# Editing a minibinder against a surface-adhesin protein E-like domain

The target is a surface-adhesin protein E-like domain-containing protein from Pseudomonadota.

Target sequence: MRAALRIAACLLAAPAWANGPWQVALETPAEVVAIDRSSLQRTGDRVSFRERRSLRGGQRDAYSQRPLREVLARRVIDCRSRHVATLSHAAFSDGDALIEHQAVRLRDAAWQPLRQDDPVFRQVCGGS

Starting binder sequence: MYELEVQNYTYTFSSLADLIRFVQWYIEDLANNAEDFGADPETAEARERLEALLARLEAEEAQ

All structures and binding changes described here are computational predictions, unconfirmed by measurement.

## The first helix and the binder's periphery

With E5D/N33T/R49F, predicted binding comes out about equal to that of the starting template. The binder's Asn33 hydrogen-bonds to the target's Gln41 and Ser48, whereas the shorter Thr33 bonds to the target's Arg74, and the pose shifts. Exchanging polar partners may be an even trade here. Binder positions 5 and 49 gain only glancing contacts. The template stays.

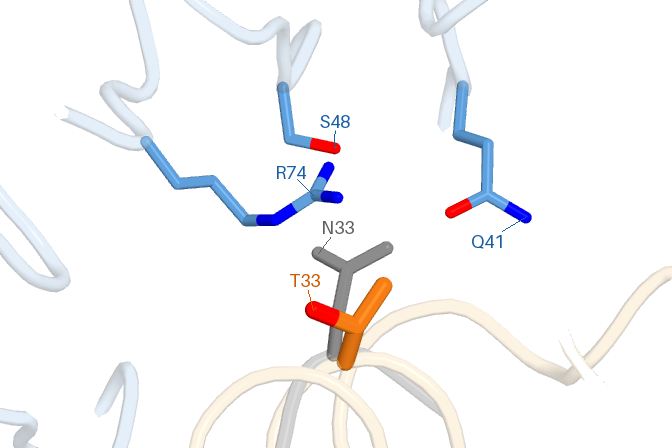
N33T beside the target's Gln41, Ser48 and Arg74, with the old side chain gray, the new one orange and target residues blue. Dashes in these pictures mark polar contacts in a single prediction; some don't hold up in repeat predictions, and the text doesn't count them.

The next candidate, N8D/F22I/F37T, is expected to weaken binding greatly. The binder's Phe37 lies against a broad target patch including Val76 and Leu106, where the small Thr37 finds no steady contact. Binder Ile22 keeps the target's Phe92 and reaches Leu98, but gives up Leu72 and Ala90. Position 8 remains marginal, and the pose moves. Lost hydrophobic packing is a likely cause, though neither ring is tested alone.

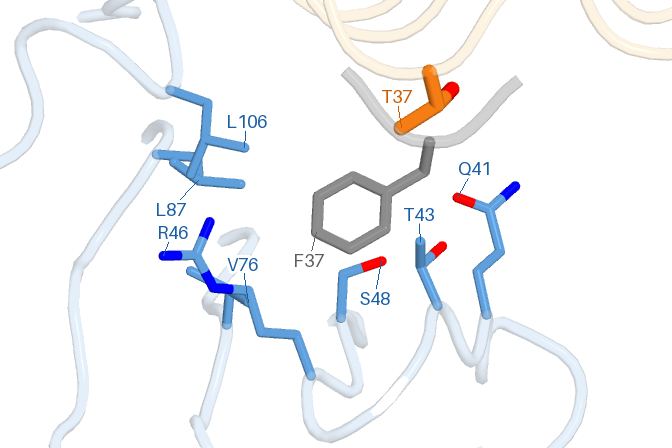
F37T with the surrounding target residues, including Gln41, Val76 and Leu106.

For E3K/D18S/N32G, the prediction is weaker affinity. The binder's Asp18 packs against the target's Leu98 and hydrogen-bonds to its backbone, while Ser18 only grazes it. Binder Gly32 has no side chain to continue Asn32's packing on the target's Arg105, and glycine also tends to destabilize helices. Either change could matter, while binder position 3 has no steady contact in either form.

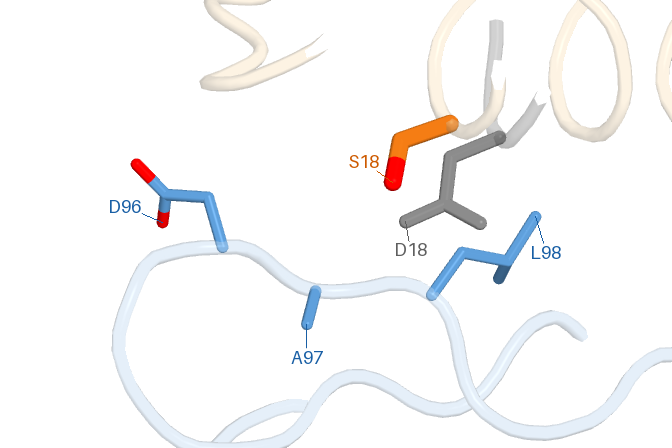
D18S beside the target's Asp96, Ala97 and Leu98.

With R49F alone, modelled binding comes out about the same as the template's. Neither side chain at this site in the binder's second helix holds a contact with the target, which probably explains why so large a chemical change matters so little. The edit is not kept.

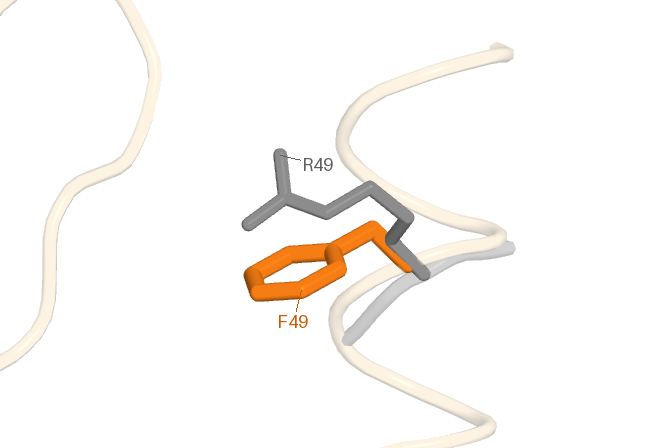
R49F, with no target residue close enough to be drawn.

## The middle of the first helix and its flanks

W25F is expected to leave binding about unchanged. The binder's Trp25 packs on target strand residues including Ser88, His89, Ala90 and His101, and hydrogen-bonds to the backbone of His89 and Gln102. Phe25 cannot make those bonds, but covers much the same surface, losing the target's Leu72 and adding Ala103. Aromatic coverage therefore seems to matter more than tryptophan's ring nitrogen. The template is still the starting design.

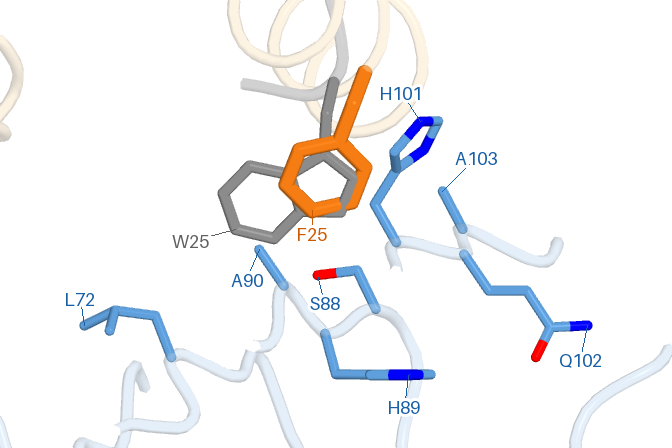
W25F against the target's Leu72, Ser88 to Ala90 and His101 to Ala103.

Affinity is predicted to fall sharply with D18R/E28P/D36E. Binder Arg18 still bonds to the backbone of the target's Leu98, but brings a positive charge near the target's Arg66. Binder Pro28 loses Glu28's contact with the target's Ala103 and puts a helix breaker in mid-helix. Binder Glu36 packs on the target's Leu106 but lacks Asp36's bond to that backbone and its salt bridge to the target's Arg105. The pose shifts, and any of these edits could contribute.

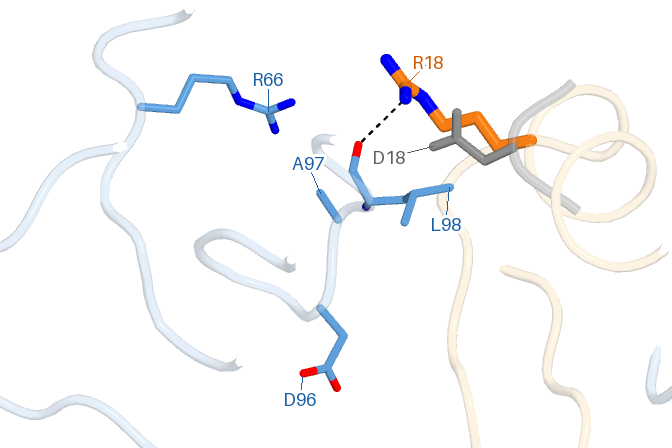
D18R near the target's Arg66, Asp96, Ala97 and Leu98.

With E5D alone, computed binding comes out level with the template, which stays. Neither acid in the binder's N-terminal loop engages the target steadily. Since R49F is also neutral alone, N33T probably has little effect in the first candidate.

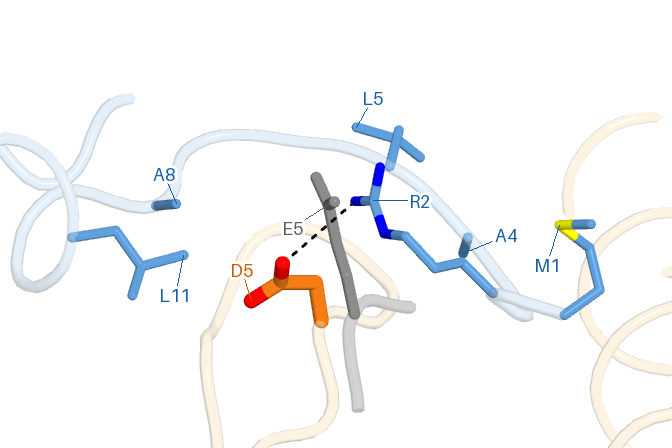
E5D with residues of the target's N-terminus, including Arg2, Ala4 and Leu5.

The model suggests that Q7P/E28D/E35Y weakens binding. The binder's Gln7 only brushes the target's Arg50, whereas Pro7 settles on the target's Ala18 and Asn19 in an altered pose. Binder Tyr9 meanwhile leaves the target's Trp22. The shorter binder Asp28 misses the target's Ala103, while binder Tyr35 packs on the target's Arg105 as Glu35 does. The new contacts apparently do not make up for those lost.

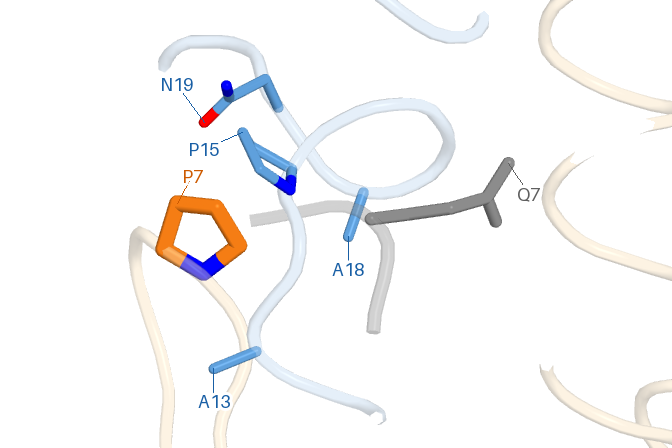
Q7P near the target's Ala13, Pro15, Ala18 and Asn19, with the old binder laid onto the new pose.

## Where the loop and helix meet the target's strands

T12R/W25F/N33T is predicted to improve affinity, and this candidate becomes the template. The binder's Thr12 hydrogen-bonds to the target's Asp96, while Arg12 packs against it, bringing a complementary charge. Binder Phe25 and Thr33 behave much as in the earlier candidates, and binder Asn8 gains a backbone hydrogen bond to the target's Trp22. The earlier neutral results make Arg12 an appealing explanation, but it is never tested alone, so the gain belongs to the combination.

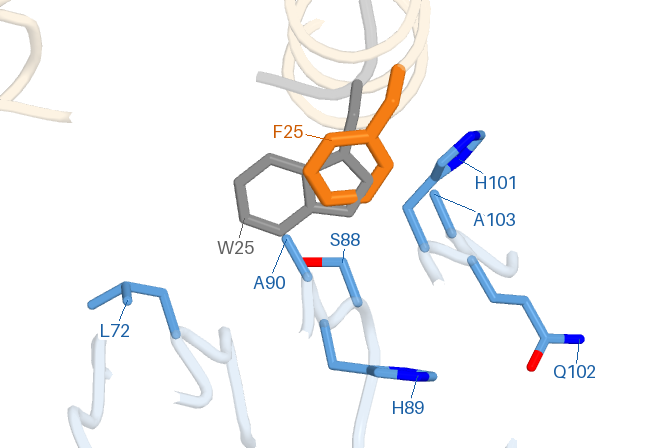
W25F among the target's Leu72, Ser88 to Ala90 and His101 to Ala103.

With Y11P, predicted binding comes out stronger than for the new template, and the edit is carried forward. The binder's Tyr11 packs on the target's Leu72 and Phe92, while Pro11 touches only Leu72, so direct contact does not explain the gain. Nearby, binder Gln7 gains a backbone hydrogen bond to the target's Arg50, and binder Asn8 packs on the target's Trp22 and Asp36. Proline restricts backbone motion and may hold the loop in a shape that suits this surface.

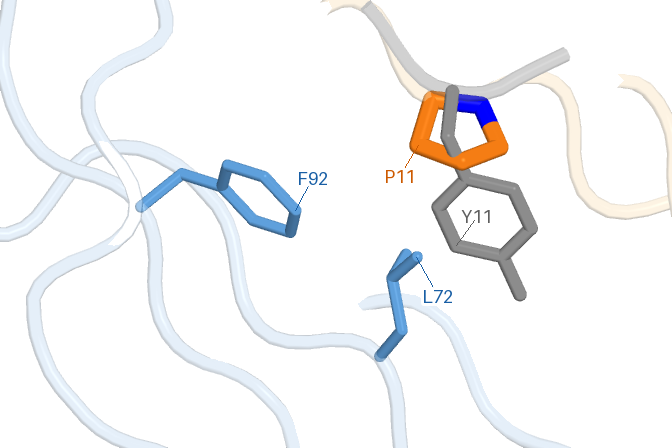
Y11P beside the target's Leu72 and Phe92.

F22M/T33D/F37H is expected to weaken binding considerably. The flexible binder Met22 loses Phe22's contact with the target's Leu72, though it reaches Leu98. Binder His37 trades Phe37's packing on the target's Leu87 and Leu106 for a hydrogen bond to its Gln41. Binder Asp33 turns a hydrogen bond with the target's Arg74 into a salt bridge, and the pose changes. The added polar interactions seem a poor exchange for hydrophobic packing.

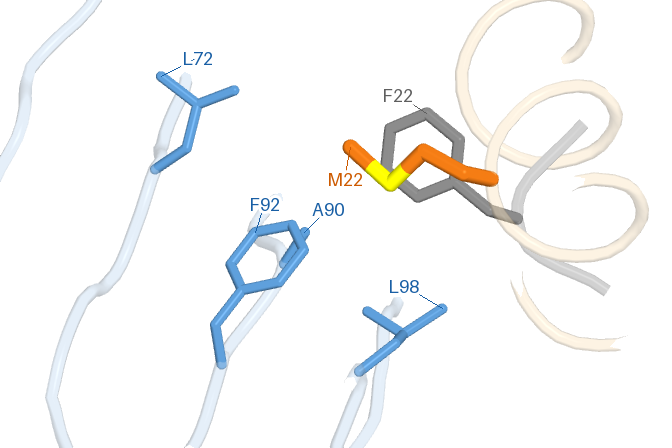
F22M with the target's Leu72, Ala90, Phe92 and Leu98.

For D36E alone, the computed affinity is weaker. The binder's Asp36 forms a salt bridge with the target's Arg105 and hydrogen-bonds to the backbone of Leu106. Glu36 retains only the packing on Leu106. The charge is identical, so the extra methylene probably carries the carboxylate out of position. Even a conservative edit can cost something where geometry is tight.

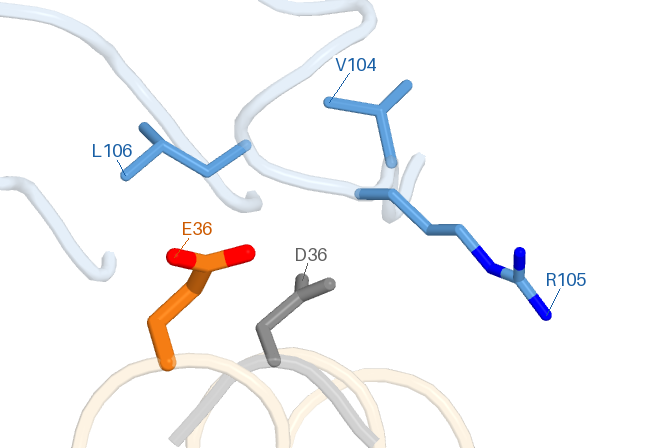
D36E beside the target's Val104, Arg105 and Leu106.

## Polar and aromatic contacts across the interface

With N8G/F13K/F37Y, modelled binding comes out far weaker than the template's. The binder's Asn8 packs on the target's Pro21 and Trp22 and hydrogen-bonds to its Trp22, Asp36 and Ser38, nearly all of which Gly8 abandons. Binder Lys13 gives up Phe13's packing on the target's Phe92, making a backbone hydrogen bond to Asp96 instead. Binder Tyr37 keeps the target's Leu106 but loses Leu87. The pose shifts, perhaps because both ends of the interface loosen together.

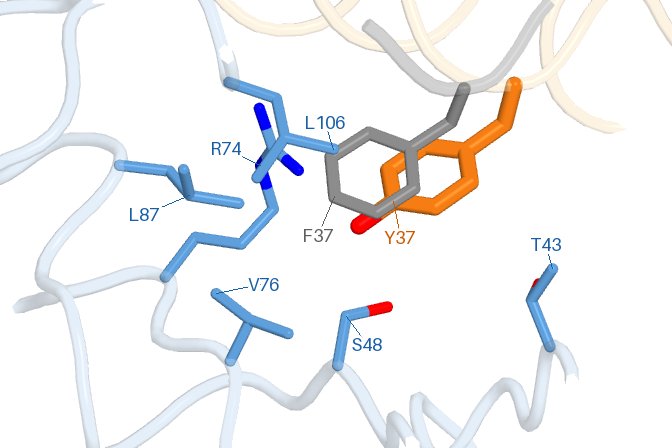
F37Y among target residues including Val76, Leu87 and Leu106.

D29N/D36R/D40E is predicted to weaken binding severely. The model cannot place this candidate reliably, so its contacts are unknown. In the template, binder Asp29 and Asp36 form salt bridges with the target's Arg74 and Arg105 respectively, while binder Asp40 is peripheral. Neutralizing one acid and reversing the other's charge plausibly spoils the match to these arginines.

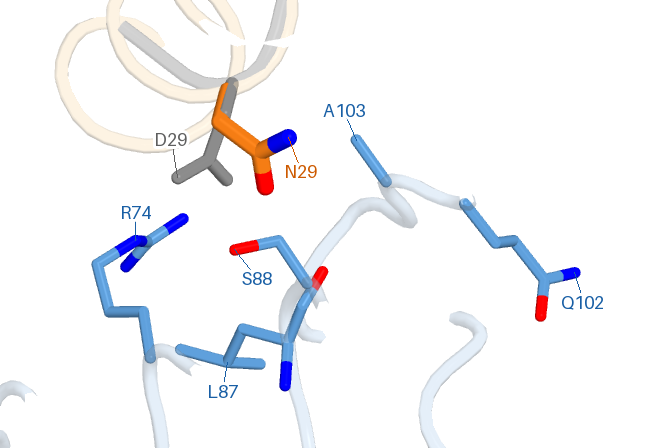
D29N near the target's Arg74 and Ser88, with the candidate laid onto the template's pose.

Expected affinity also drops steeply with F13H/F25L/D29N, and again no trustworthy pose emerges. Binder His13 is more polar than the phenylalanine that meets the target's Phe92, and binder Leu25 lacks the flat ring that covers the target's strands. Binder Asn29 cannot form a salt bridge with the target's Arg74. Sharing D29N with the previous candidate casts suspicion on that edit without isolating it.

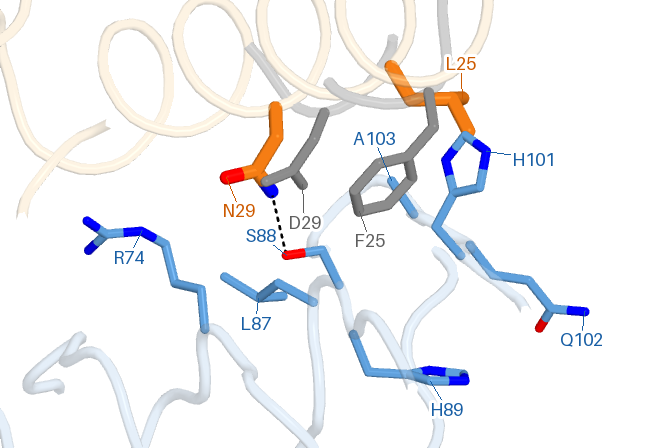
F25L and D29N with target residues including Arg74, Ser88, His89 and His101.

With N8P/Y26F/E28Q, predicted binding comes out much weaker. Binder Pro8 still packs on the target's Trp22, but has neither Asn8's side-chain amide nor its backbone NH, and the hydrogen bonds disappear. The pose moves, and binder Gln7 and Tyr9 lose the target's Arg50 and Trp22 respectively. Binder Phe26 packs on the target's Arg50, which Tyr26 only skims, while binder Gln28 has less contact with the target's Ala103 than Glu28 does. Disruption of the loop is a plausible cause.

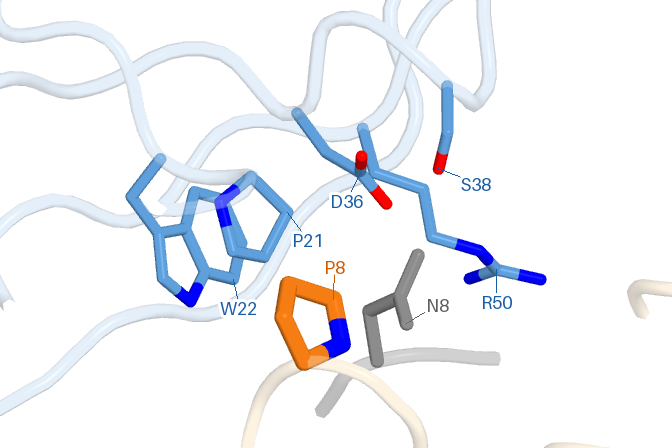
N8P with the target's Pro21, Trp22, Asp36, Ser38 and Arg50.

## The interface as a whole

The best design carries Y11P/T12R/W25F/N33T. Its interface is modelled with confidence, and it is predicted to bind more strongly than the starting design.

Final binder sequence: MYELEVQNYTPRFSSLADLIRFVQFYIEDLANTAEDFGADPETAEARERLEALLARLEAEEAQ

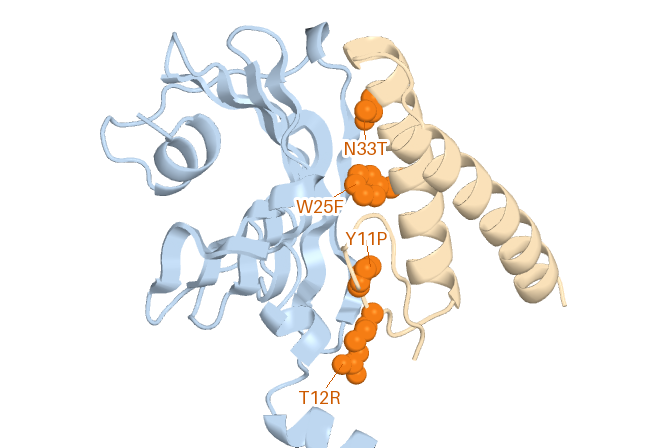
The final complex, with the target pale blue, the binder pale orange and the side chains that differ from the start as orange spheres.

The predictions favor a binder that lays aromatic side chains on the target's hydrophobic patches. Binder Phe13 meets the target's Phe92, binder Phe22 covers the target's Leu72, Ala90 and Phe92, and binder Phe37 rests on the target's Leu87 and Leu106. Binder position 25 accepts either phenylalanine or tryptophan.

Around these rings, they favor well-placed polar groups. Binder Asp29 and Asp36 pair with the target's Arg74 and Arg105, and binder Asp18 reaches the backbone of the target's Leu98. In the loop, binder Asn8 supplies hydrogen bonds near the target's Trp22, Pro11 appears to set the shape, and Arg12 ends up in a salt bridge with the target's Asp96. Binder positions 5 and 49 tolerate the edits tried, and position 33 seems to accept asparagine or threonine.

The predictions argue against lengthening binder Asp36, even to glutamate. Less certainly, since the evidence comes from combined edits, they also disfavor replacing the phenylalanines with smaller or more polar residues, removing the charge of Asp29, replacing Asn8, and putting proline or glycine into the contact helix.